A binder for this site faces a mixed chemical problem. The target, a carboxymuconolactone decarboxylase-like domain-containing protein, presents a largely helical surface where aromatic side chains lie beside charged and amide groups. Covering the former displaces water favorably, while burying the latter calls for polar partners.

Target sequence: MTPDVPDRAALAQLAPRLARLAEETLFGDIWQRPTLSARERSLITLAILASLGWVQQLPWHIAFARQNGLSRDELEELFTHLAFYAGLPAAVTAVGYLPPREEVTPCR

Starting nanobody: EVQLVESGGGQVETGGSLRLSCQASGSVSSIISMAWFRQRPGKEREFVATIFRKTGTTTYGSSVKGRFTISRDNAKSTVYLQMNSLKPEDTAVYYCYAIAFFSSSWGQGTQVTVSS

Predicted complex (target, then binder):
């Protein structure tokens, strides 16, 4: 059994320097540098997480990718592309973290 | 946990302007970025704009670039969406979304209606 990924408060308690590095350097600096957009950085990050099997990190980074302008269809395409470079099992596992395909049905 | 409340929706004529607000409460210091999404009738939610809390860096969806402006007031934990040159195609429910370190929150949505 692996422990759940700590949230911000838990990480700050467990490893305060790592929490500061994540907040200030990773998200506060690297992610905001203009040479690569946040959209491009999300694609890179998700590909790495899925390929290395760090699946506990996928739900949060999928949400972050959506906020960075990636659609569900684009994320599905990313993981489909990934199958040919990191293997079908990694791709199938990663697709399992996407929300179900939605059919928008007007109710009113 | 972060709670979001949108306001400022309403009805406006084509070519008009509207300003949406989203006030965050709770663990607001943990917010990495805040965004606006919208859901047009019969469509999936689509990305509109994002702003990073710390640096104010912004990104826009292609359909709104040049017409919409996202901004923030960190002292009030509030994000704004200034919508100019509105078109009927901009009619949607607009949702505020916040992503914080390993958590995320949606607002309830505010209706924007642009009449011909």
């Amino acid at each position: 059994m692996t422990p759940d990924v700590p949230d911000r408060a838990a990480l700050a308690q467990l490893a305060p320097r790592l929490a500061r590095l994540a907040e200030e350097t990773l998200f506060g600096d690297i992610w905001q540098r203009p040479t690569l957009s946040a959209r491009e950085r999300s694609l890179i990050t998700l590909a790495i997480l899925a390929s290395l099997g760090w699946v506990q990190q996928l739900p949060w980074h999928i949400a972050f990718a959506r906020q960075n302008g990636l659609s569900r269809d684009e994320l599905e395409e990313l993981f489909t592309h990934l199958a040919f470079y990191a293997g079908l099992p990694a791709a199938v596992t990663a697709v399992g973290y996407l929300p179900p395909r939605e059919e928008v049905t007007p109710c009113r | 946990e972060v709670q979001l409340v949108e306001s400022g929706g309403g009805q406006v004529e084509t070519g008009g302007s509207l300003r949406l607000s989203c006030q965050a409460s709770g663990s607001v210091s943990s917010i990495i970025s805040m965004a606006w999404f919208r859901q047009r009738p019969g469509k999936e939610r689509e990305f509109v704009a994002t702003i990073f809390r710390k640096t104010g860096t912004t990104t826009y969806g292609s359909s709104v670039k040049g017409r919409f402006t996202i901004s923030r007031d960190n002292a009030k934990s509030t994000v704004y969406l200034q919508m100019n040159s509105l078109k009927p195609e901009d009619t949607a429910v607009y949702y505020c979304y916040a992503i914080a370190f390993f958590s995320s929150s949606w607002g309830q949505g505010t209706q924007v209606t642009v009449s011909s």

Every structure and outcome here is a computed prediction, untested by experiment. Residues are numbered sequentially along each chain, not by an antibody scheme. Mutations always belong to the nanobody, whose binding loops are CDR1, CDR2 and CDR3, and each candidate is built from and compared with the best design so far.

Problem: What do Thr55Ser in CDR2 and Phe101Pro in CDR3 do to the starting design?

Solution: Predicted affinity is higher, and both mutations are kept. Ser55 retains the hydrogen bond to target Gln32 and adds another through its backbone. Pro101 gives up target Arg8, Leu11 and Ala22, but keeps Phe27 and reaches Glu23. Proline may stiffen the loop usefully, although either mutation could be responsible.

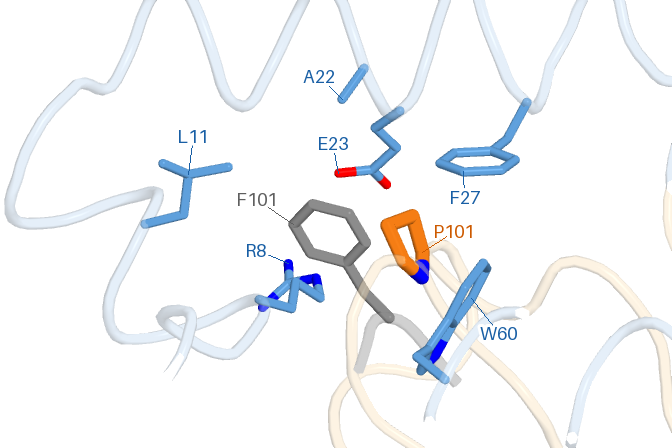
Phe101Pro, with the old side chain in gray, the new one in orange, and target residues including Arg8, Glu23 and Phe27 in blue. Only one of the repeated predictions is pictured each time, with dashes for its possible hydrogen bonds; a bond that most other predictions lack is treated as absent in the text.

Problem: How does Ser55Thr fare with Ile99Val in CDR3?

Solution: The pair is predicted to be severely damaging, and no reliable bound arrangement emerges. Ile99 had packed against target Trp60, Ala63, Phe64 and Gln67. Since the starting design accommodated Thr55, suspicion falls on valine being too short for this mostly hydrophobic patch.

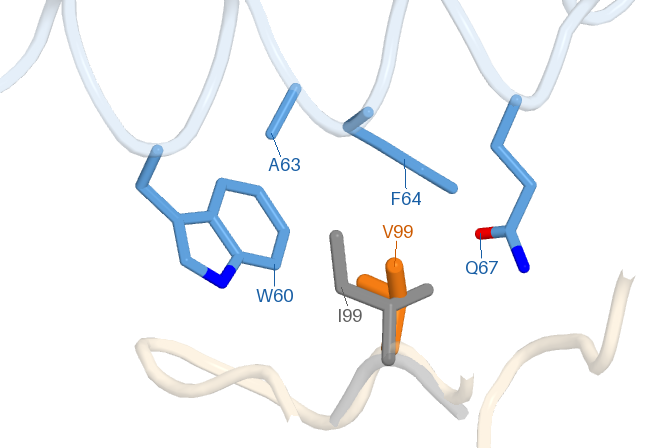
Ile99Val beside target Trp60, Ala63, Phe64 and Gln67.

Problem: What follows from Ser30Asp and Ser33Ala, both in CDR1?

Solution: They are expected to reduce affinity sharply, and the nanobody cannot be placed with confidence. Ser30 had hydrogen-bonded to target Arg8, and Ser33 to target Gln67. Alanine lacks the hydroxyl for such a bond, while aspartate might suit Arg8 but repel the target's nearby Glu23.

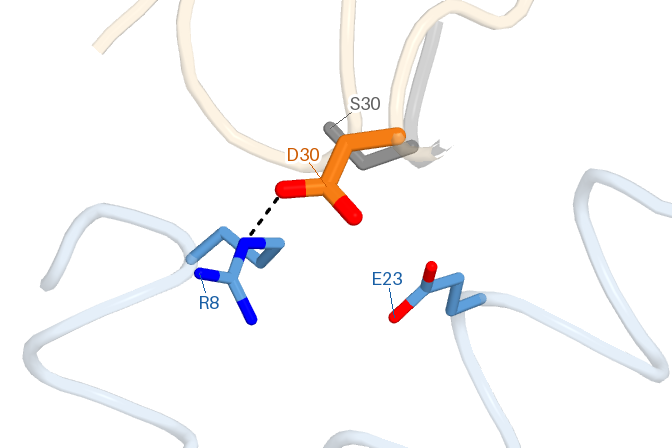
Ser30Asp with target Arg8 and Glu23.

Problem: What happens when CDR3 receives Tyr97Trp and Ala100Leu?

Solution: Predicted affinity is much higher, making this the best design so far. Tyr97 had packed only against target Gln67; the broader Trp97 also covers Ala63 and Arg66 and forms a backbone hydrogen bond to Gln67. Leu100 preserves the backbone bond to target Trp60 and adds packing against Arg8. Together they probably bury more surface.

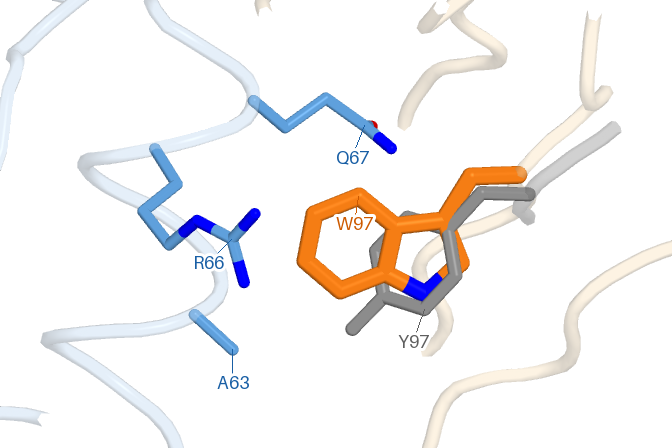
Tyr97Trp next to target Ala63, Arg66 and Gln67.

Problem: How does the design respond to Ser55Asp and Leu100Tyr?

Solution: A large loss of affinity is predicted. Asp55 scarcely reaches target Gln32, forfeiting the hydrogen bonds serine made there. Tyr100 keeps leucine's contacts with target Arg8 and Trp60, so the charged replacement at 55 is the more visible suspect.

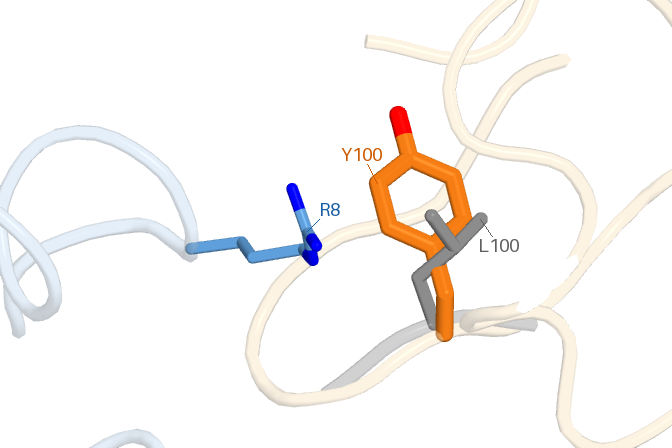
Leu100Tyr alongside target Arg8.

Problem: What is the effect of Ser30Tyr with Ile99Leu?

Solution: Predicted affinity is lower. Tyr30 trades a hydrogen bond to target Glu23 for packing against Glu23 and Arg8, and the nanobody's Glu1 loses its salt bridge to Arg8. Leu99 holds target Trp60 and Phe64 but loses Ala63 and Gln67, suggesting that shape matters alongside hydrophobicity.

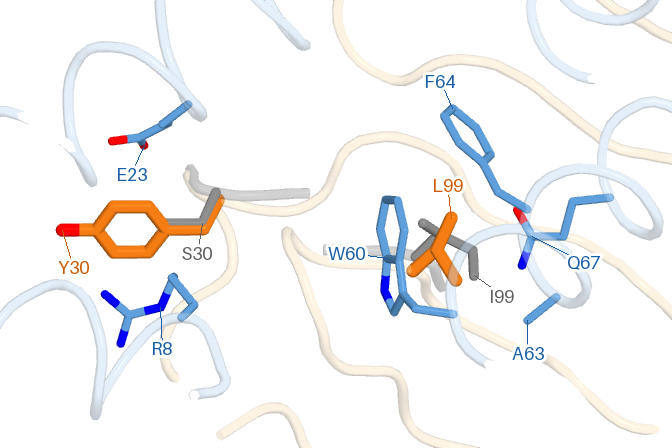
Ser30Tyr and Ile99Leu among target Arg8, Glu23, Trp60 and Phe64.

Problem: Where do Trp97Leu and Phe102Tyr, both in CDR3, leave the design?

Solution: This candidate is expected to reduce affinity. Leu97 still touches target Gln67 but loses the backbone bond to it, along with Ala63 and Arg66. Tyr102 matches phenylalanine's packing against target Asp7, Leu11, Phe27 and Trp60, so removing the broad ring at 97 is the likelier cause.

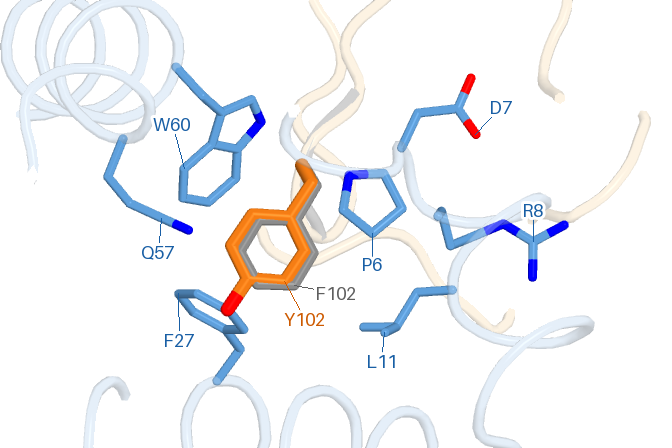
Phe102Tyr near target Asp7, Leu11, Phe27 and Trp60.

Problem: What comes of combining Pro101Val and Phe102Leu?

Solution: The combination is predicted to be highly damaging. Val101 loses the packing and backbone-to-backbone hydrogen bond that proline now makes with target Arg8. Leu102 leaves target Leu11, Phe27 and Trp60, touching just Val5 and Asp7. That hydrophobic cluster may need an aromatic ring to span it.

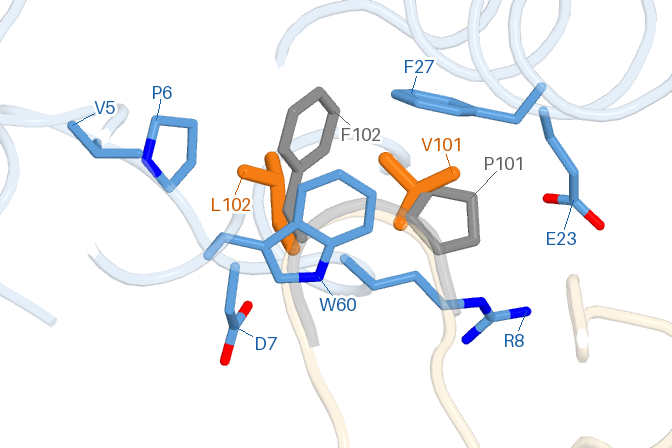
Pro101Val and Phe102Leu with target Val5, Asp7, Arg8, Phe27 and Trp60.

Problem: How does Ile99Met perform together with Phe102Tyr?

Solution: The pair is expected to enhance affinity, and both mutations carry forward. Each residue keeps its predecessor's partners, and the nanobody's Thr50 gains a hydrogen bond to the backbone of target Gln67. That bond also appears in less favorable candidates, so contacts explain little. Flexible methionine may fit better against target Trp60 and Phe64, but its contribution is not isolated.

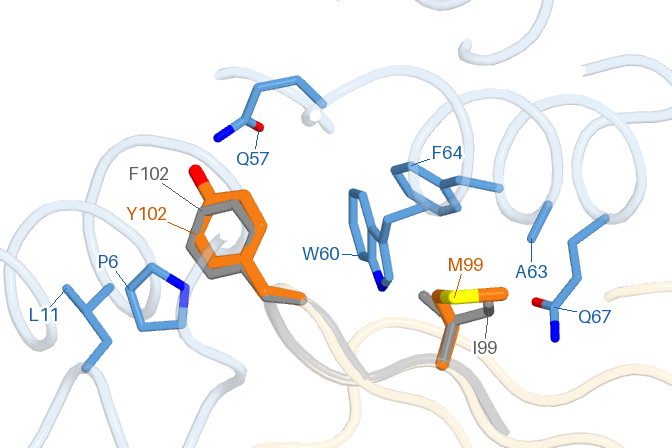
Ile99Met and Phe102Tyr beside target Leu11, Trp60, Phe64 and Gln67.

Problem: What do Ser33Leu and Leu100Val bring?

Solution: Predicted affinity falls steeply. Leu33 replaces the hydrogen bond to target Gln67 with packing against Gln67 and Phe64, while nanobody framework residues Ala35 and Phe37 lose their hold on Gln67. Val100 keeps leucine's contacts. Bulk at 33 plausibly disturbs the fit around the glutamine.

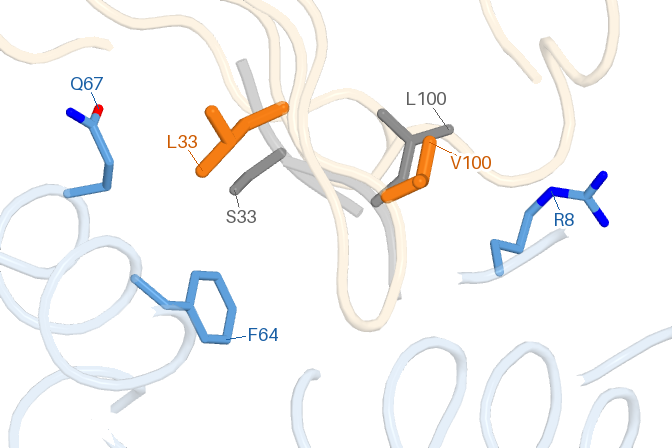
Ser33Leu and Leu100Val with target Arg8, Phe64 and Gln67.

Problem: What results from Ser29Asp in CDR1 plus Pro101Asn?

Solution: These mutations are predicted to be damaging. Position 29 only grazes target Glu23 either way. Asn101 keeps the backbone bond to target Arg8 but loses Glu23, and neighboring Tyr102 shifts from target Leu11 and Phe27 toward Gln57. Without proline, the loop may sit differently.

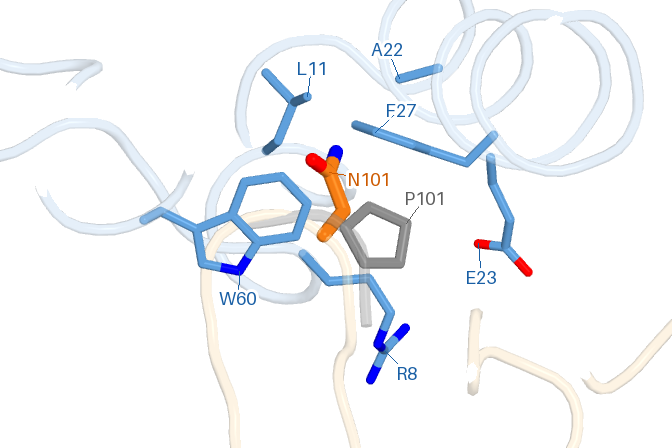
Pro101Asn among target Arg8, Glu23 and Phe27.

Problem: How do Ser55Gly and the CDR3 mutation Ala98Leu affect the complex?

Solution: Predicted affinity is far lower. Gly55 retains only the backbone bond to target Gln32, losing serine's side-chain bond and packing. Leu98, like alanine, hardly meets target Gln67, so its bulk adds no useful contact and might distort CDR3.

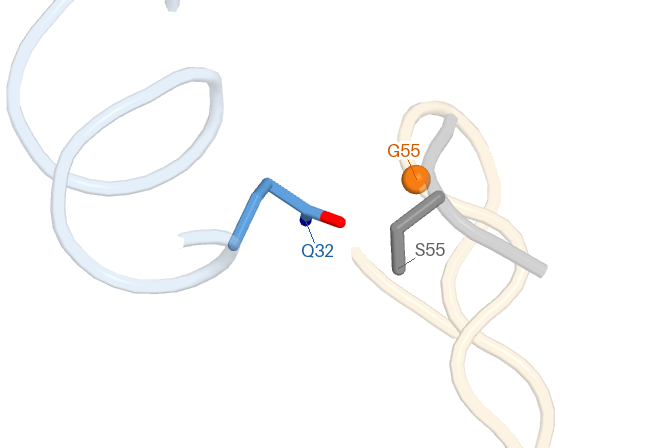
Ser55Gly facing target Gln32.

Problem: What about Thr50Lys in CDR2 with Ser103Val in CDR3?

Solution: The pair is predicted to be tolerated, with affinity about unchanged, and is not adopted. Lys50 exchanges a hydrogen bond to the target's Gln67 backbone for one to Asn68. Val103 keeps the backbone bond to target Trp60 and adds packing against Asp7. Packing lost by nanobody Phe52, Ser55 and Leu100 may offset any gain.

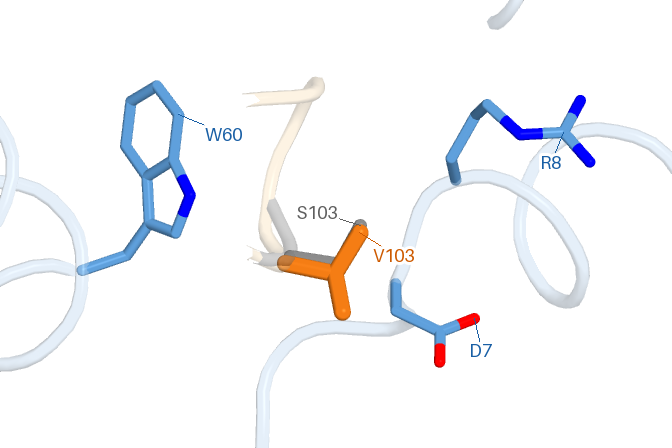
Ser103Val near target Asp7, Arg8 and Trp60.

Problem: What does Ile32Lys in CDR1 do alongside Tyr102Phe?

Solution: They are expected to reduce affinity greatly, leaving no trustworthy model of the complex. Ile32 had rested against target Phe27, Trp60 and Phe64, where burying a charge should be costly. Phe102 served in earlier best designs, making lysine the stronger suspect.

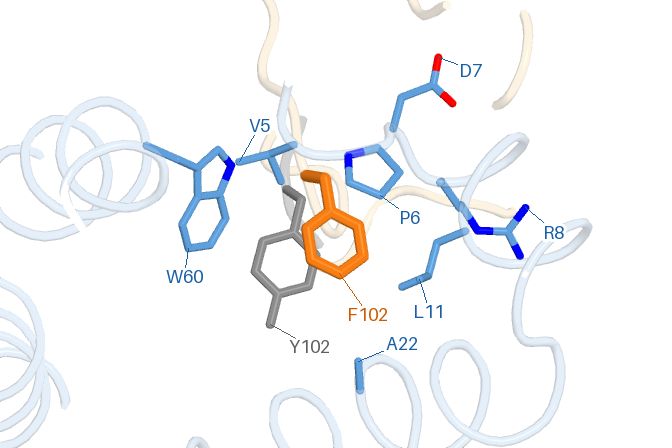
Tyr102Phe with target Asp7, Leu11 and Trp60.

Problem: How do Phe52Leu in CDR2 and Pro101Ile compare with the residues they replace?

Solution: Predicted affinity drops. Leu52 keeps target Gln32 and Ala38 but no longer reaches Phe64, removing an aromatic pairing. Ile101 retains the backbone bond to target Arg8 but swaps packing there for Ala22, and neighboring Leu100 also loses Arg8. Either mutation could account for the decline.

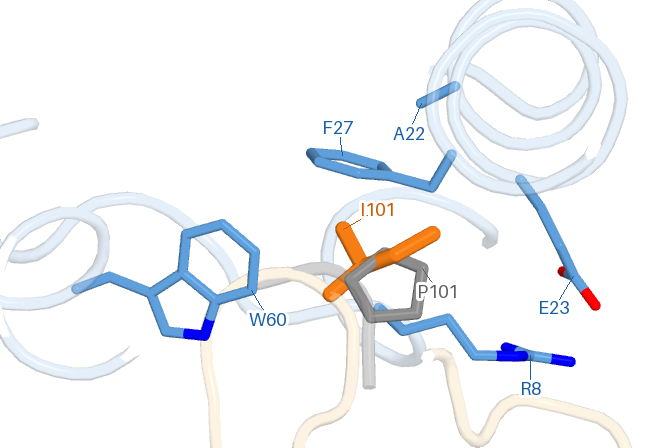
Pro101Ile beside target Arg8, Ala22, Glu23 and Phe27.

Problem: What is the outcome of Ile32Gln with Tyr102Phe?

Solution: A much lower affinity is predicted. Gln32 of the nanobody touches target Phe27 and Trp60 but loses Phe64. Phe102 exchanges target Trp60 for Ala22, and Pro101 loses its backbone bond to target Arg8. Even a neutral polar group seems ill suited to position 32, though both substitutions there come with Tyr102Phe.

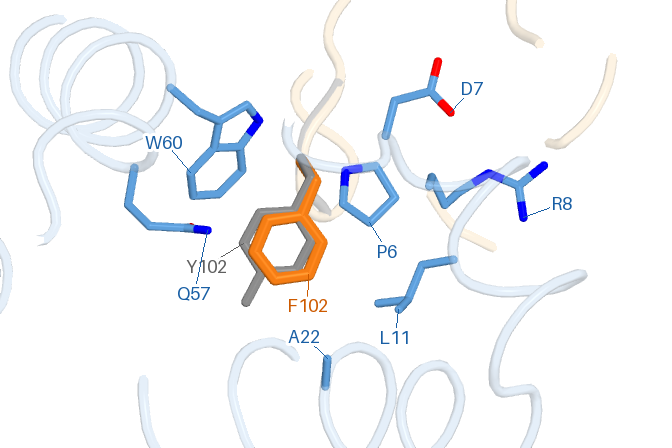
Tyr102Phe near target Asp7, Leu11, Ala22 and Trp60.

The best design overall carries Thr55Ser, Tyr97Trp, Ile99Met, Ala100Leu, Phe101Pro and Phe102Tyr. Its interface is modelled with confidence, and its predicted affinity is far above that of the start.

Final nanobody: EVQLVESGGGQVETGGSLRLSCQASGSVSSIISMAWFRQRPGKEREFVATIFRKSGTTTYGSSVKGRFTISRDNAKSTVYLQMNSLKPEDTAVYYCWAMLPYSSSWGQGTQVTVSS

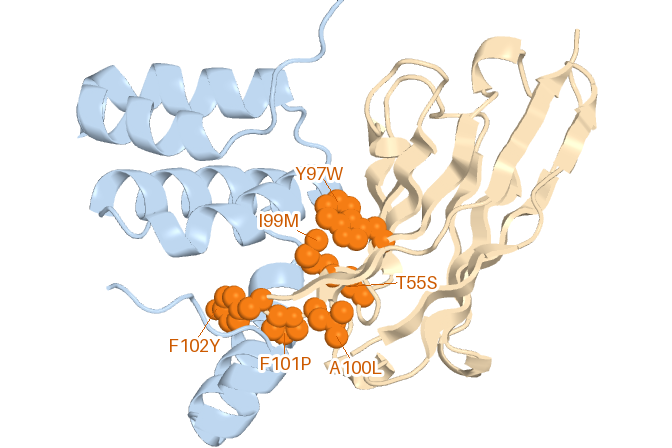
The final complex, with the target in pale blue, the nanobody in pale orange and the mutated side chains as orange spheres.

For this target, the predictions favor hydrophobic cover over its Phe27, Trp60 and Phe64, supplied by nanobody Ile32 and Met99 and by aromatic rings at 52 and 102. They favor broad Trp97 against target Ala63 and Gln67, with Leu100 and rigid Pro101 beside target Arg8. Small hydroxyl side chains suit the polar partners: nanobody Ser30 bonds to target Glu23, Ser33 to Gln67, and Ser55 to Gln32.

The predictions disfavor charged or polar residues at nanobody position 32, leucine in place of the rings at 52, 97 or 102, valine or leucine at 99, and replacement of Pro101 or those serines. Because mutations come in pairs, each preference remains an inference.